The target is a bacterial ketoacyl reductase, represented here by what may be only part of the protein. The site bound in the models is a largely hydrophobic surface of strands and flanking helices, with charged residues around it.

Target sequence: MSHAAKALIVITGASSGIGLATAKLLSSRGHALLLLARRVEPMNALNLPNTLCRAVDVTDIDAFSAAVKEAQQQFGPIDALVNNAA

Starting antibody Fv: VH: EVQLVQSGAEVKKPGASVKVSCKASGYTFDYYMMHWVRQAPGQGLEWIGGIFPYYGTTKYRQKFQGRVTMTADTSTSTVYMELSSLRSEDTAVYYCARFLFIRDGDTYAFAFDVWGQGTLVTVSS VL: DVQVTQSPSSLSASVGDRVTITCRSSQSVEGSKGYKSLSWYLHKPGKAPQLLIYEASNRLSGVPDRFSGSGSGTDFTLTISSLQPEDFATYYCMQNELTTATFGQGTKVEIK

Computed backbone of the complex, before any changes:
Amino acid sequence: MSHAAKALIVITGASSGIGLATAKLLSSRGHALLLLARRVEPMNALNLPNTLCRAVDVTDIDAFSAAVKEAQQQFGPIDALVNNAA
Amino acid sequence: EVQLVQSGAEVKKPGASVKVSCKASGYTFDYYMMHWVRQAPGQGLEWIGGIFPYYGTTKYRQKFQGRVTMTADTSTSTVYMELSSLRSEDTAVYYCARFLFIRDGDTYAFAFDVWGQGTLVTVSS
Amino acid sequence: DVQVTQSPSSLSASVGDRVTITCRSSQSVEGSKGYKSLSWYLHKPGKAPQLLIYEASNRLSGVPDRFSGSGSGTDFTLTISSLQPEDFATYYCMQNELTTATFGQGTKVEIK
Repeated sequence: MSHAAKALIVITGASSGIGLATAKLLSSRGHALLLLARRVEPMNALNLPNTLCRAVDVTDIDAFSAAVKEAQQQFGPIDALVNNAA
Repeated sequence: EVQLVQSGAEVKKPGASVKVSCKASGYTFDYYMMHWVRQAPGQGLEWIGGIFPYYGTTKYRQKFQGRVTMTADTSTSTVYMELSSLRSEDTAVYYCARFLFIRDGDTYAFAFDVWGQGTLVTVSS
Repeated sequence: DVQVTQSPSSLSASVGDRVTITCRSSQSVEGSKGYKSLSWYLHKPGKAPQLLIYEASNRLSGVPDRFSGSGSGTDFTLTISSLQPEDFATYYCMQNELTTATFGQGTKVEIK
């Protein structure tokens, strides 16, 4: 795990074309990421550094909270969320 | 359309508290930080702090630590800012503002894209 | 804390003039361990502030082309290439981390 990562950013809808592009952009700027979508495979395929991918329906508040808690343990406090889920 | 609608003007005496509300509509409230900014008469904009409604996580400018409390009610999509131990210097227009990710190609930022209409708080004896 | 200083504090100009406002931050937006970004806002009396420029130089959709931003590191500039009557306002730069923000003291632009 890198302690040099910038801020931890959560991206919802991250398996969409726009979401994947946003993940690549933010990762290229050195951010740690939590990527959330119903399907995890497109997000894992990016193989981004300092990134956690979870299959989460964002309407499931308990699963969302659990994923964020896990990411914070690895990368520090959440600093922002990019809401890309329609 | 995205809107932030604030509670009405308040007149308070020194030493009292004020609680200003900011009701959001037109977006998924839980997923965006909400910030508060004020402008005293003849002064510039001054950031007070912000809240991430989903977690209740807050950050306050050091100047306001101990006097400001921000809370959110996700069931009504409303953020509250309470300022206590009011002084005449706290007379200002208080704004809520949504903190949003903006992206255009390879450029991005987080900035305040939508603001409430402002709430005048007057502190006088 | 981050300190953000604008210059000038006020200016008077005529319609059609080129106006330049500068902003200096005590902490660079470049090479930062965390996120830092500089944006410009317009504020008219009795109205809510409006975002004009984000990430130093990017115009928000709908903002007229006469507004442009430049600069990097600690030094930034907002330029209005041809001042219009509706541009009478106070302009603020703002530097933020994702969880905190600091405004400059503002530059009041008055139309002669």

Binder residues carry the prefix HC (heavy chain) or LC (light chain), and unprefixed residues belong to the target. Numbering is sequential along each chain and follows no antibody scheme. All structures, and all effects on binding, are computed rather than measured. Each step modifies the best design so far, called the incumbent, and is compared with it.

## Step 1: HC 55

The predicted outcome of HC p.Tyr55Phe for target engagement is an improvement. This CDR-H2 ring keeps its contacts with Val68 and Ile78 and adds Phe64, although HC Tyr54 loses a hydrogen bond to the Ile61 backbone. Removing the hydroxyl probably suits these nonpolar surroundings. The change is kept.

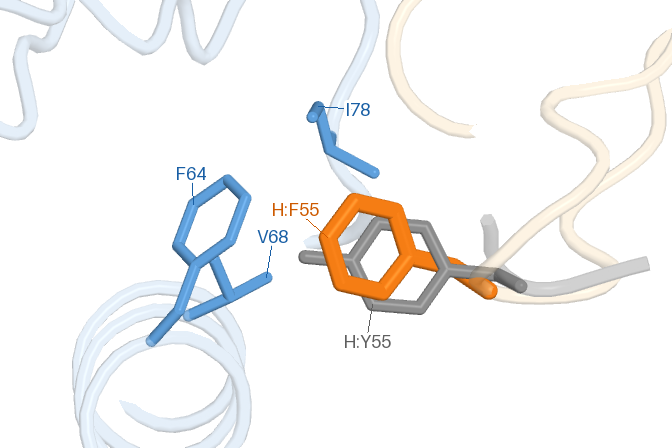
HC p.Tyr55Phe is shown with the old side chain in gray, the new one in orange, and target Phe64, Val68 and Ile78 in blue. The close-ups each come from a single predicted structure, whose polar contacts are dashed; the description keeps to bonds found in a majority of the models.

## Step 2: HC 31 and 54, LC 96

Combining HC p.Tyr31Leu, HC p.Tyr54Ile and LC p.Asn96Asp seems to hurt predicted binding severely. In the incumbent, HC Tyr31 lies against Phe64, HC Tyr54 meets Ile61 and hydrogen-bonds to Ser65, and LC Asn96 has no consistent partner. The variant cannot be placed reliably, leaving the cause unresolved.

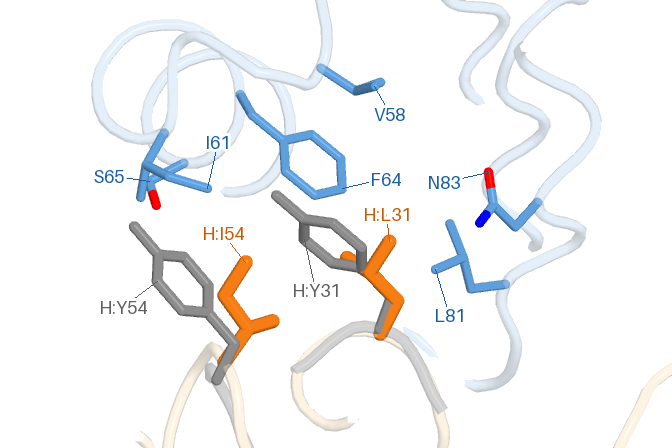
HC p.Tyr31Leu and HC p.Tyr54Ile are shown near Val58, Ile61, Phe64 and Ser65.

## Step 3: HC 52 and 57, LC 35

HC p.Phe52Leu, HC p.Thr57Tyr and LC p.Tyr35Phe, when placed in the incumbent, shift modelled binding very unfavorably. Both original CDR-H2 residues rest on Ile78, with HC Phe52 also reaching Leu81, while LC Tyr35 grazes His31. Disturbed packing around Ile78 is plausible, but no dependable complex is available to confirm it.

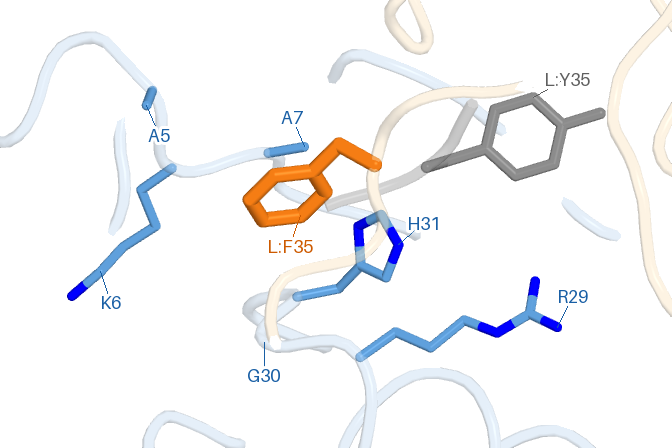
LC p.Tyr35Phe is shown with Lys6, Ala7, Arg29 and His31.

## Step 4: HC 103

With HC p.Arg103Phe, predicted binding gets much worse. The CDR-H3 arginine hydrogen-bonds to Thr22 on a helix, which a phenyl ring cannot do. That loss may contribute, although the variant's binding geometry is uncertain.

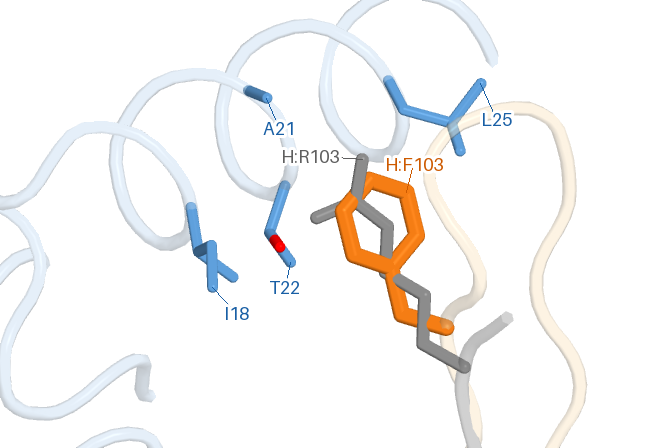
HC p.Arg103Phe is shown with Ile18, Ala21, Thr22 and Leu25.

## Step 5: HC 103

What HC p.Arg103Trp does to computed binding is reduce it sharply, and again no reliable pose emerges. Tryptophan can donate a hydrogen bond, but its rigid ring presumably cannot reproduce the flexible reach of arginine toward Thr22.

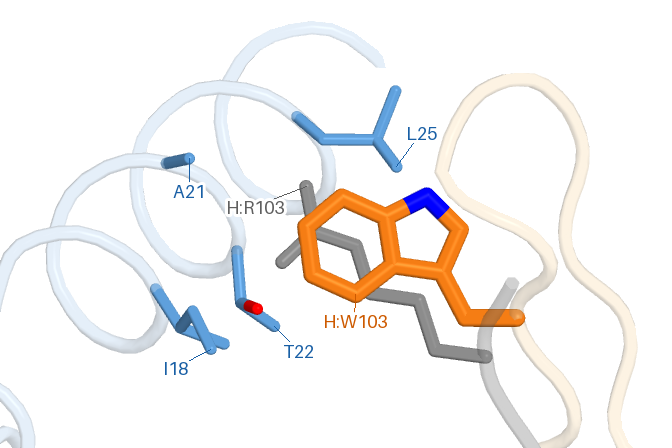
HC p.Arg103Trp is shown with Ile18, Ala21, Thr22 and Leu25.

## Step 6: LC 35

The predicted outcome of LC p.Tyr35Phe alone is a loss. This CDR-L1 tyrosine only brushes His31, yet without its hydroxyl the complex is no longer modelled with confidence. So marginal a contact does not explain the result.

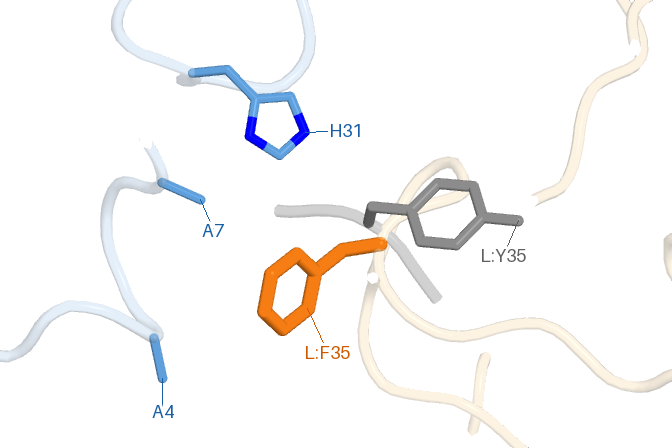
LC p.Tyr35Phe is shown with Ala4, Ala7 and His31.

## Step 7: HC 54, LC 31

Pairing HC p.Tyr54Ile with LC p.Gly31Asp seems to help predicted binding. HC Ile54 gives up the hydrogen bond to Ser65 but retains Ile61 and gains Phe64. Where glycine had no stable contact, LC Asp31 lightly touches Lys6 and Arg29. LC Tyr35 also settles against Arg29, while LC Leu98 leaves Ala80. Hydrophobic fit and charge complementarity could each contribute, and both changes are carried forward.

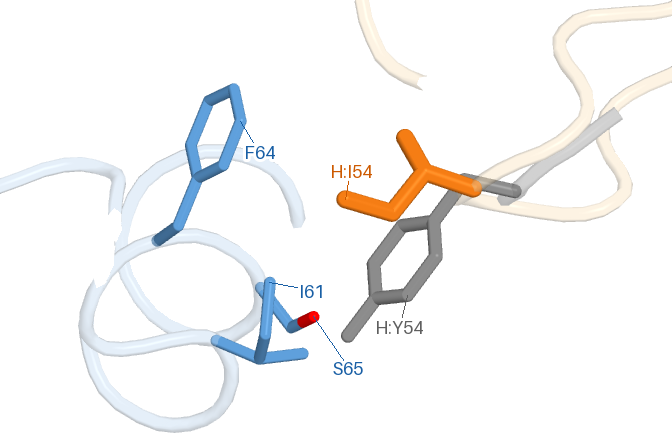
HC p.Tyr54Ile is shown with Ile61, Phe64 and Ser65.

## Step 8: HC 59 and 103

HC p.Lys59Arg and HC p.Arg103Ser together shift modelled binding unfavorably. HC Arg59 preserves the salt bridge to Asp79 but loses the lysine's packing and backbone hydrogen bond there. HC Ser103 appears too short to replace the arginine's contacts with Ala21, Thr22 and Leu25. Either change could be responsible.

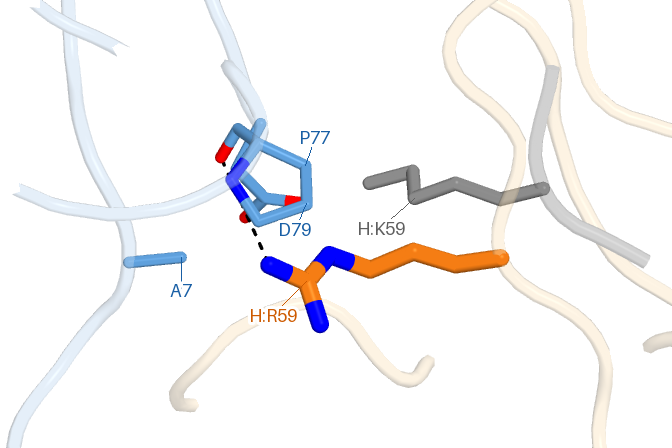
HC p.Lys59Arg is shown with Ala7, Pro77 and Asp79.

## Step 9: HC 108, LC 35 and 55

When it comes to HC p.Tyr108Arg, LC p.Tyr35Phe and LC p.Glu55Asp, predicted binding gets far worse. All three original residues engage Arg29: HC Tyr108 through packing and a hydrogen bond, LC Tyr35 through packing, and LC Glu55 through a salt bridge. The variant has no trustworthy pose, but adding positive charge beside Arg29 while shortening its acidic partner is likely to be unfavorable.

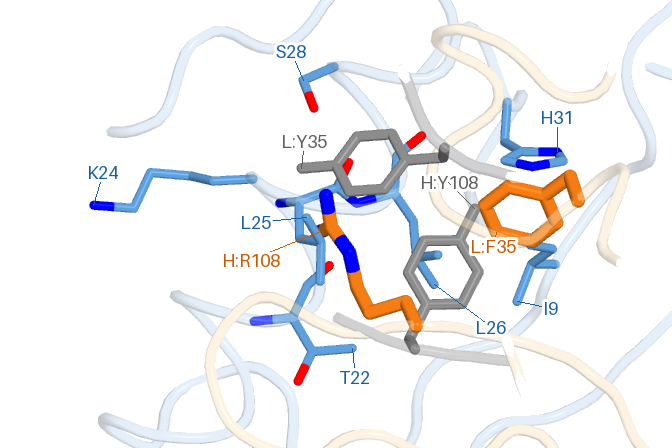
HC p.Tyr108Arg and LC p.Tyr35Phe are overlaid on the incumbent's pose near Leu25, Leu26, Ser28 and His31.

## Step 10: HC 30

Relative to the incumbent, HC p.Asp30Asn improves computed binding. The CDR-H1 aspartate has no persistent contact, and asparagine only skims Ile61. Elsewhere, HC Met33 gains Asp79 and HC Thr57 gains Pro77, while HC Arg103 loses Ala21 and Leu25. Removing a charge beside a hydrophobic patch may help, though the direct contact explains little. The change is retained.

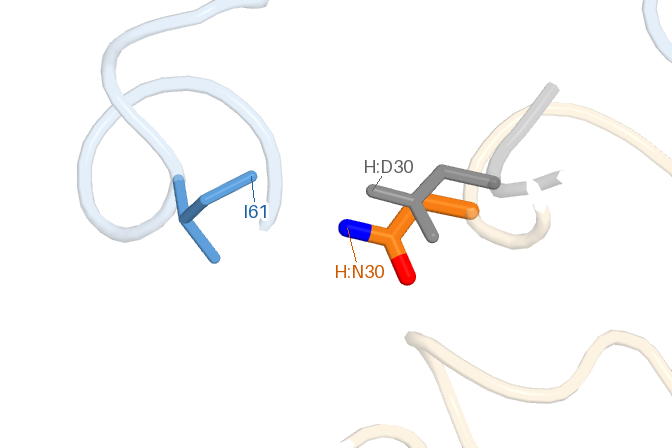
HC p.Asp30Asn is shown with Ile61.

## Step 11: HC 52 and 110

The expected outcome of HC p.Phe52Val with HC p.Phe110Leu is a loss of engagement. HC Val52 keeps Leu81 but no longer reaches Ile78. In CDR-H3, HC Leu110 loses the phenylalanine's hold on Ile9, Ala80 and Val82. The smaller side chains probably leave this nonpolar surface poorly covered.

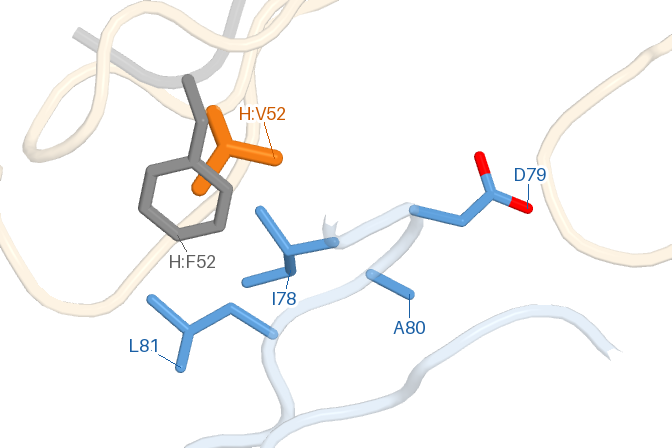
HC p.Phe52Val is shown with Ile78, Asp79, Ala80 and Leu81.

## Step 12: HC 110

On its own, HC p.Phe110Leu seems to hurt predicted binding greatly. Packing across Ile9, Ala80 and Val82 dwindles to a glancing contact with Ala80, and hydrogen bonds from HC Tyr32 to Asn83 and from HC Lys59 to Asp79 disappear. Hydrophobicity without the ring's breadth appears insufficient. The contacts do not clearly explain why the double change in step 11 costs less.

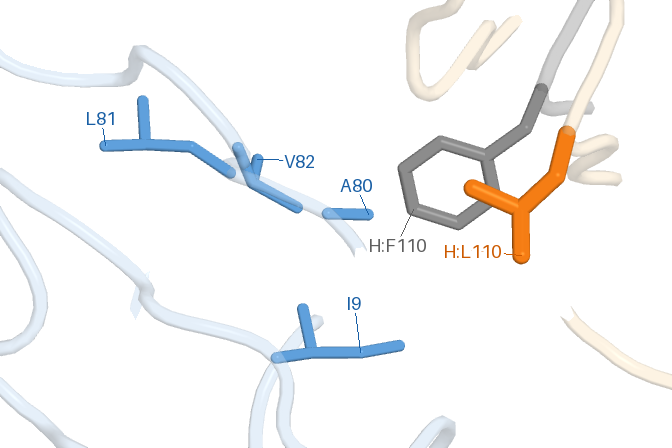
HC p.Phe110Leu is shown with Ile9, Ala80, Leu81 and Val82.

## Step 13: HC 108

Placed in the incumbent, HC p.Tyr108Trp shifts modelled binding unfavorably. Tryptophan still covers Leu25 and Leu26 but loses both the packing and the hydrogen bond with Arg29. Tyrosine seems better shaped to serve the nonpolar and charged parts of this helix together.

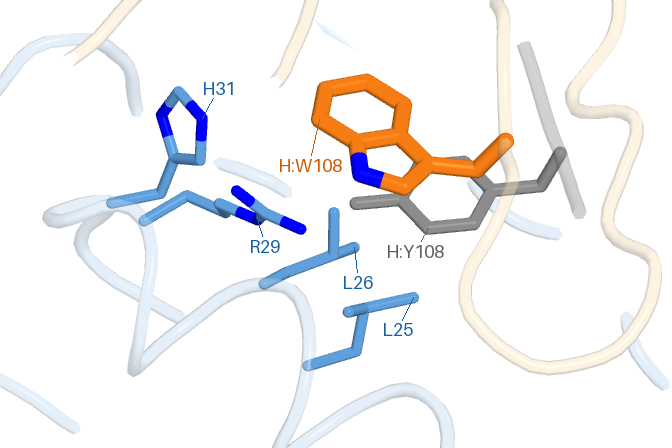
HC p.Tyr108Trp is shown with Leu25, Leu26, Arg29 and His31.

## Step 14: HC 110

With HC p.Phe110Asn, predicted binding gets much worse. Asparagine holds none of the ring's contacts with Ile9, Ala80 and Val82, and the binder moves, taking HC Tyr31 away from Val58 and Phe64. A small polar amide is presumably a poor match for these hydrophobic strands.

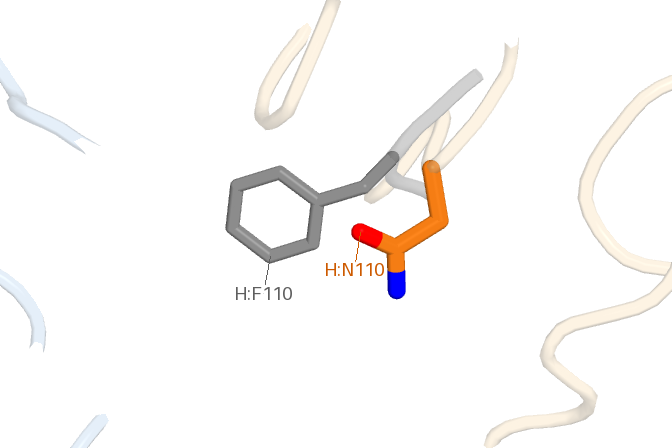
HC p.Phe110Asn is shown with the incumbent overlaid on the new pose and no target residue near enough to draw.

## Step 15: HC 31 and 59, LC 98

What HC p.Tyr31Phe, HC p.Lys59Ser and LC p.Leu98Val jointly do to computed binding is improve it. HC Phe31 preserves contact with Val58, Phe64 and Asn83. HC Ser59 gives up the salt bridge and hydrogen bond to Asp79, but CDR-L3 now engages that residue: LC Val98 keeps Ala7 and trades Ile9 for Asp79, and LC Thr99 bonds to its backbone. This exchange may offset the losses, which include the hydrogen bond from HC Tyr108 to Arg29. No change can be credited individually, and all three are kept.

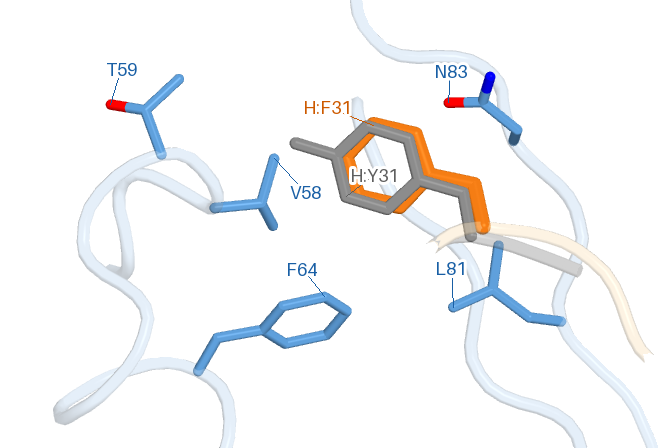
HC p.Tyr31Phe is shown with Val58, Phe64, Leu81 and Asn83.

## Step 16: HC 30, 31 and 55

The predicted outcome of HC p.Asn30Tyr, HC p.Phe31Leu and HC p.Phe55His is essentially no change, so the incumbent stands. HC Tyr30 adds packing against Ile61 and Phe64 and a hydrogen bond to the Val58 backbone, while HC Leu31 loses Asn83. HC His55 keeps Val68 but exchanges Phe64, Ser65 and Ile78 for Lys69 and a hydrogen bond to Gln72. Gains and losses may cancel.

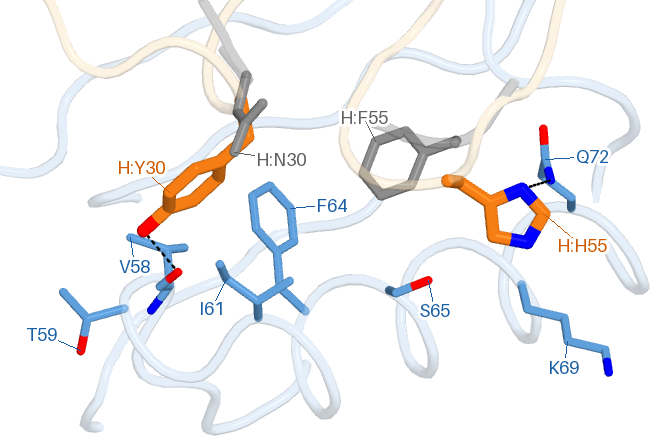
HC p.Phe55His and HC p.Asn30Tyr are shown with Val58, Ile61, Phe64, Lys69 and Gln72.

## Step 17: HC 32, LC 35 and 99

The combination of HC p.Tyr32Gln, LC p.Tyr35Trp and LC p.Thr99Tyr seems to hurt modelled binding badly. HC Gln32 still grazes Asn83 and LC Trp35 still lies against Arg29, but LC Tyr99 replaces the hydrogen bond to the Asp79 backbone with packing. That lost bond is a candidate cause, though it is not tested separately.

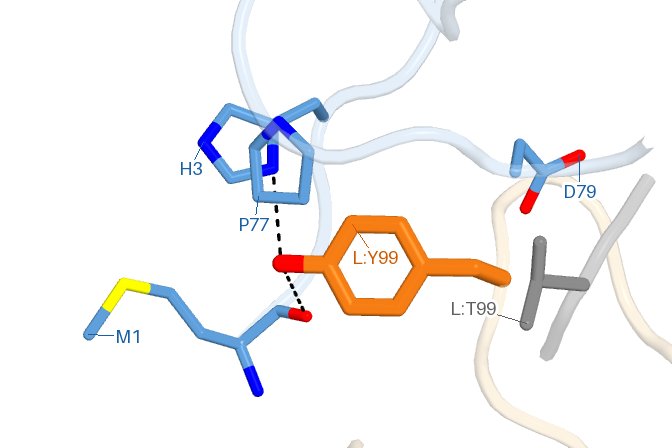
LC p.Thr99Tyr is shown with Met1, His3, Pro77 and Asp79.

## Step 18: HC 55 and 110, LC 97

HC p.Phe55His, HC p.Phe110Val and LC p.Glu97Trp shift predicted binding very unfavorably, and no credible pose remains. They remove two phenyl rings from hydrophobic patches and the salt bridge between LC Glu97 and Lys6. Since HC His55 is tolerated in the step 16 combination, suspicion falls more on the other two, particularly the smaller residue at HC 110.

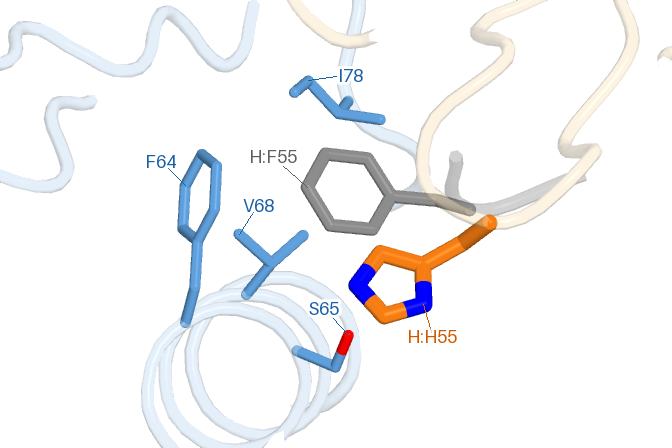
HC p.Phe55His is overlaid on the incumbent's pose with Phe64, Ser65, Val68 and Ile78.

## Resulting design and target preferences

The best design is the step 15 variant, which has a confidently modelled interface and is predicted to bind far better than the start. It carries HC p.Asp30Asn, p.Tyr31Phe, p.Tyr54Ile, p.Tyr55Phe and p.Lys59Ser, together with LC p.Gly31Asp and p.Leu98Val.

Final Fv: VH: EVQLVQSGAEVKKPGASVKVSCKASGYTFNFYMMHWVRQAPGQGLEWIGGIFPIFGTTSYRQKFQGRVTMTADTSTSTVYMELSSLRSEDTAVYYCARFLFIRDGDTYAFAFDVWGQGTLVTVSS VL: DVQVTQSPSSLSASVGDRVTITCRSSQSVEDSKGYKSLSWYLHKPGKAPQLLIYEASNRLSGVPDRFSGSGSGTDFTLTISSLQPEDFATYYCMQNEVTTATFGQGTKVEIK

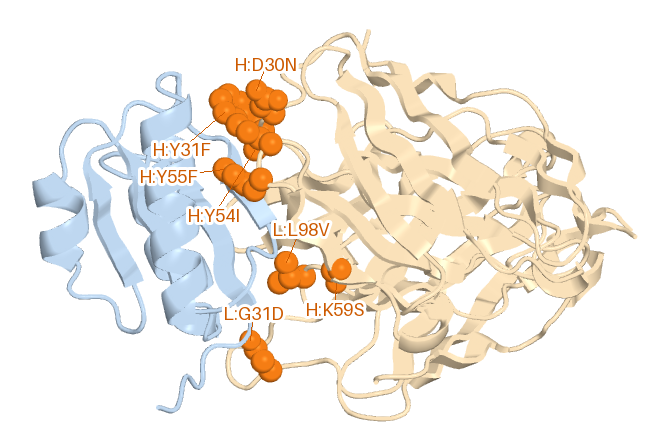
The final complex is shown with the target in pale blue, the binder in pale orange, and side chains that differ from the start as orange spheres.

The predictions favor broad hydrophobic coverage by the heavy chain. The clearest preference is for phenylalanine at HC 110, over Ile9, Ala80 and Val82. HC Phe31, Phe52, Ile54 and Phe55 cover the surface around Phe64 and Ile78, with phenylalanine preferred to tyrosine at HC 55 and neutral asparagine to aspartate at nearby HC 30. HC Phe101 contacts Thr22, Leu26 and Val82 but is never varied.

Around this core, the models favor arginine at HC 103 for Thr22, and tyrosines at HC 108 and LC 35 beside Arg29. LC Asp31 and LC Glu97 pair with Arg29 and Lys6, respectively, while the compact LC Val98 and LC Thr99 engage Asp79, although these four positions are tested only in combinations. The predictions argue against smaller or polar residues at HC 110, aromatics at HC 103, tryptophan at HC 108, and removal of the hydroxyl from LC Tyr35.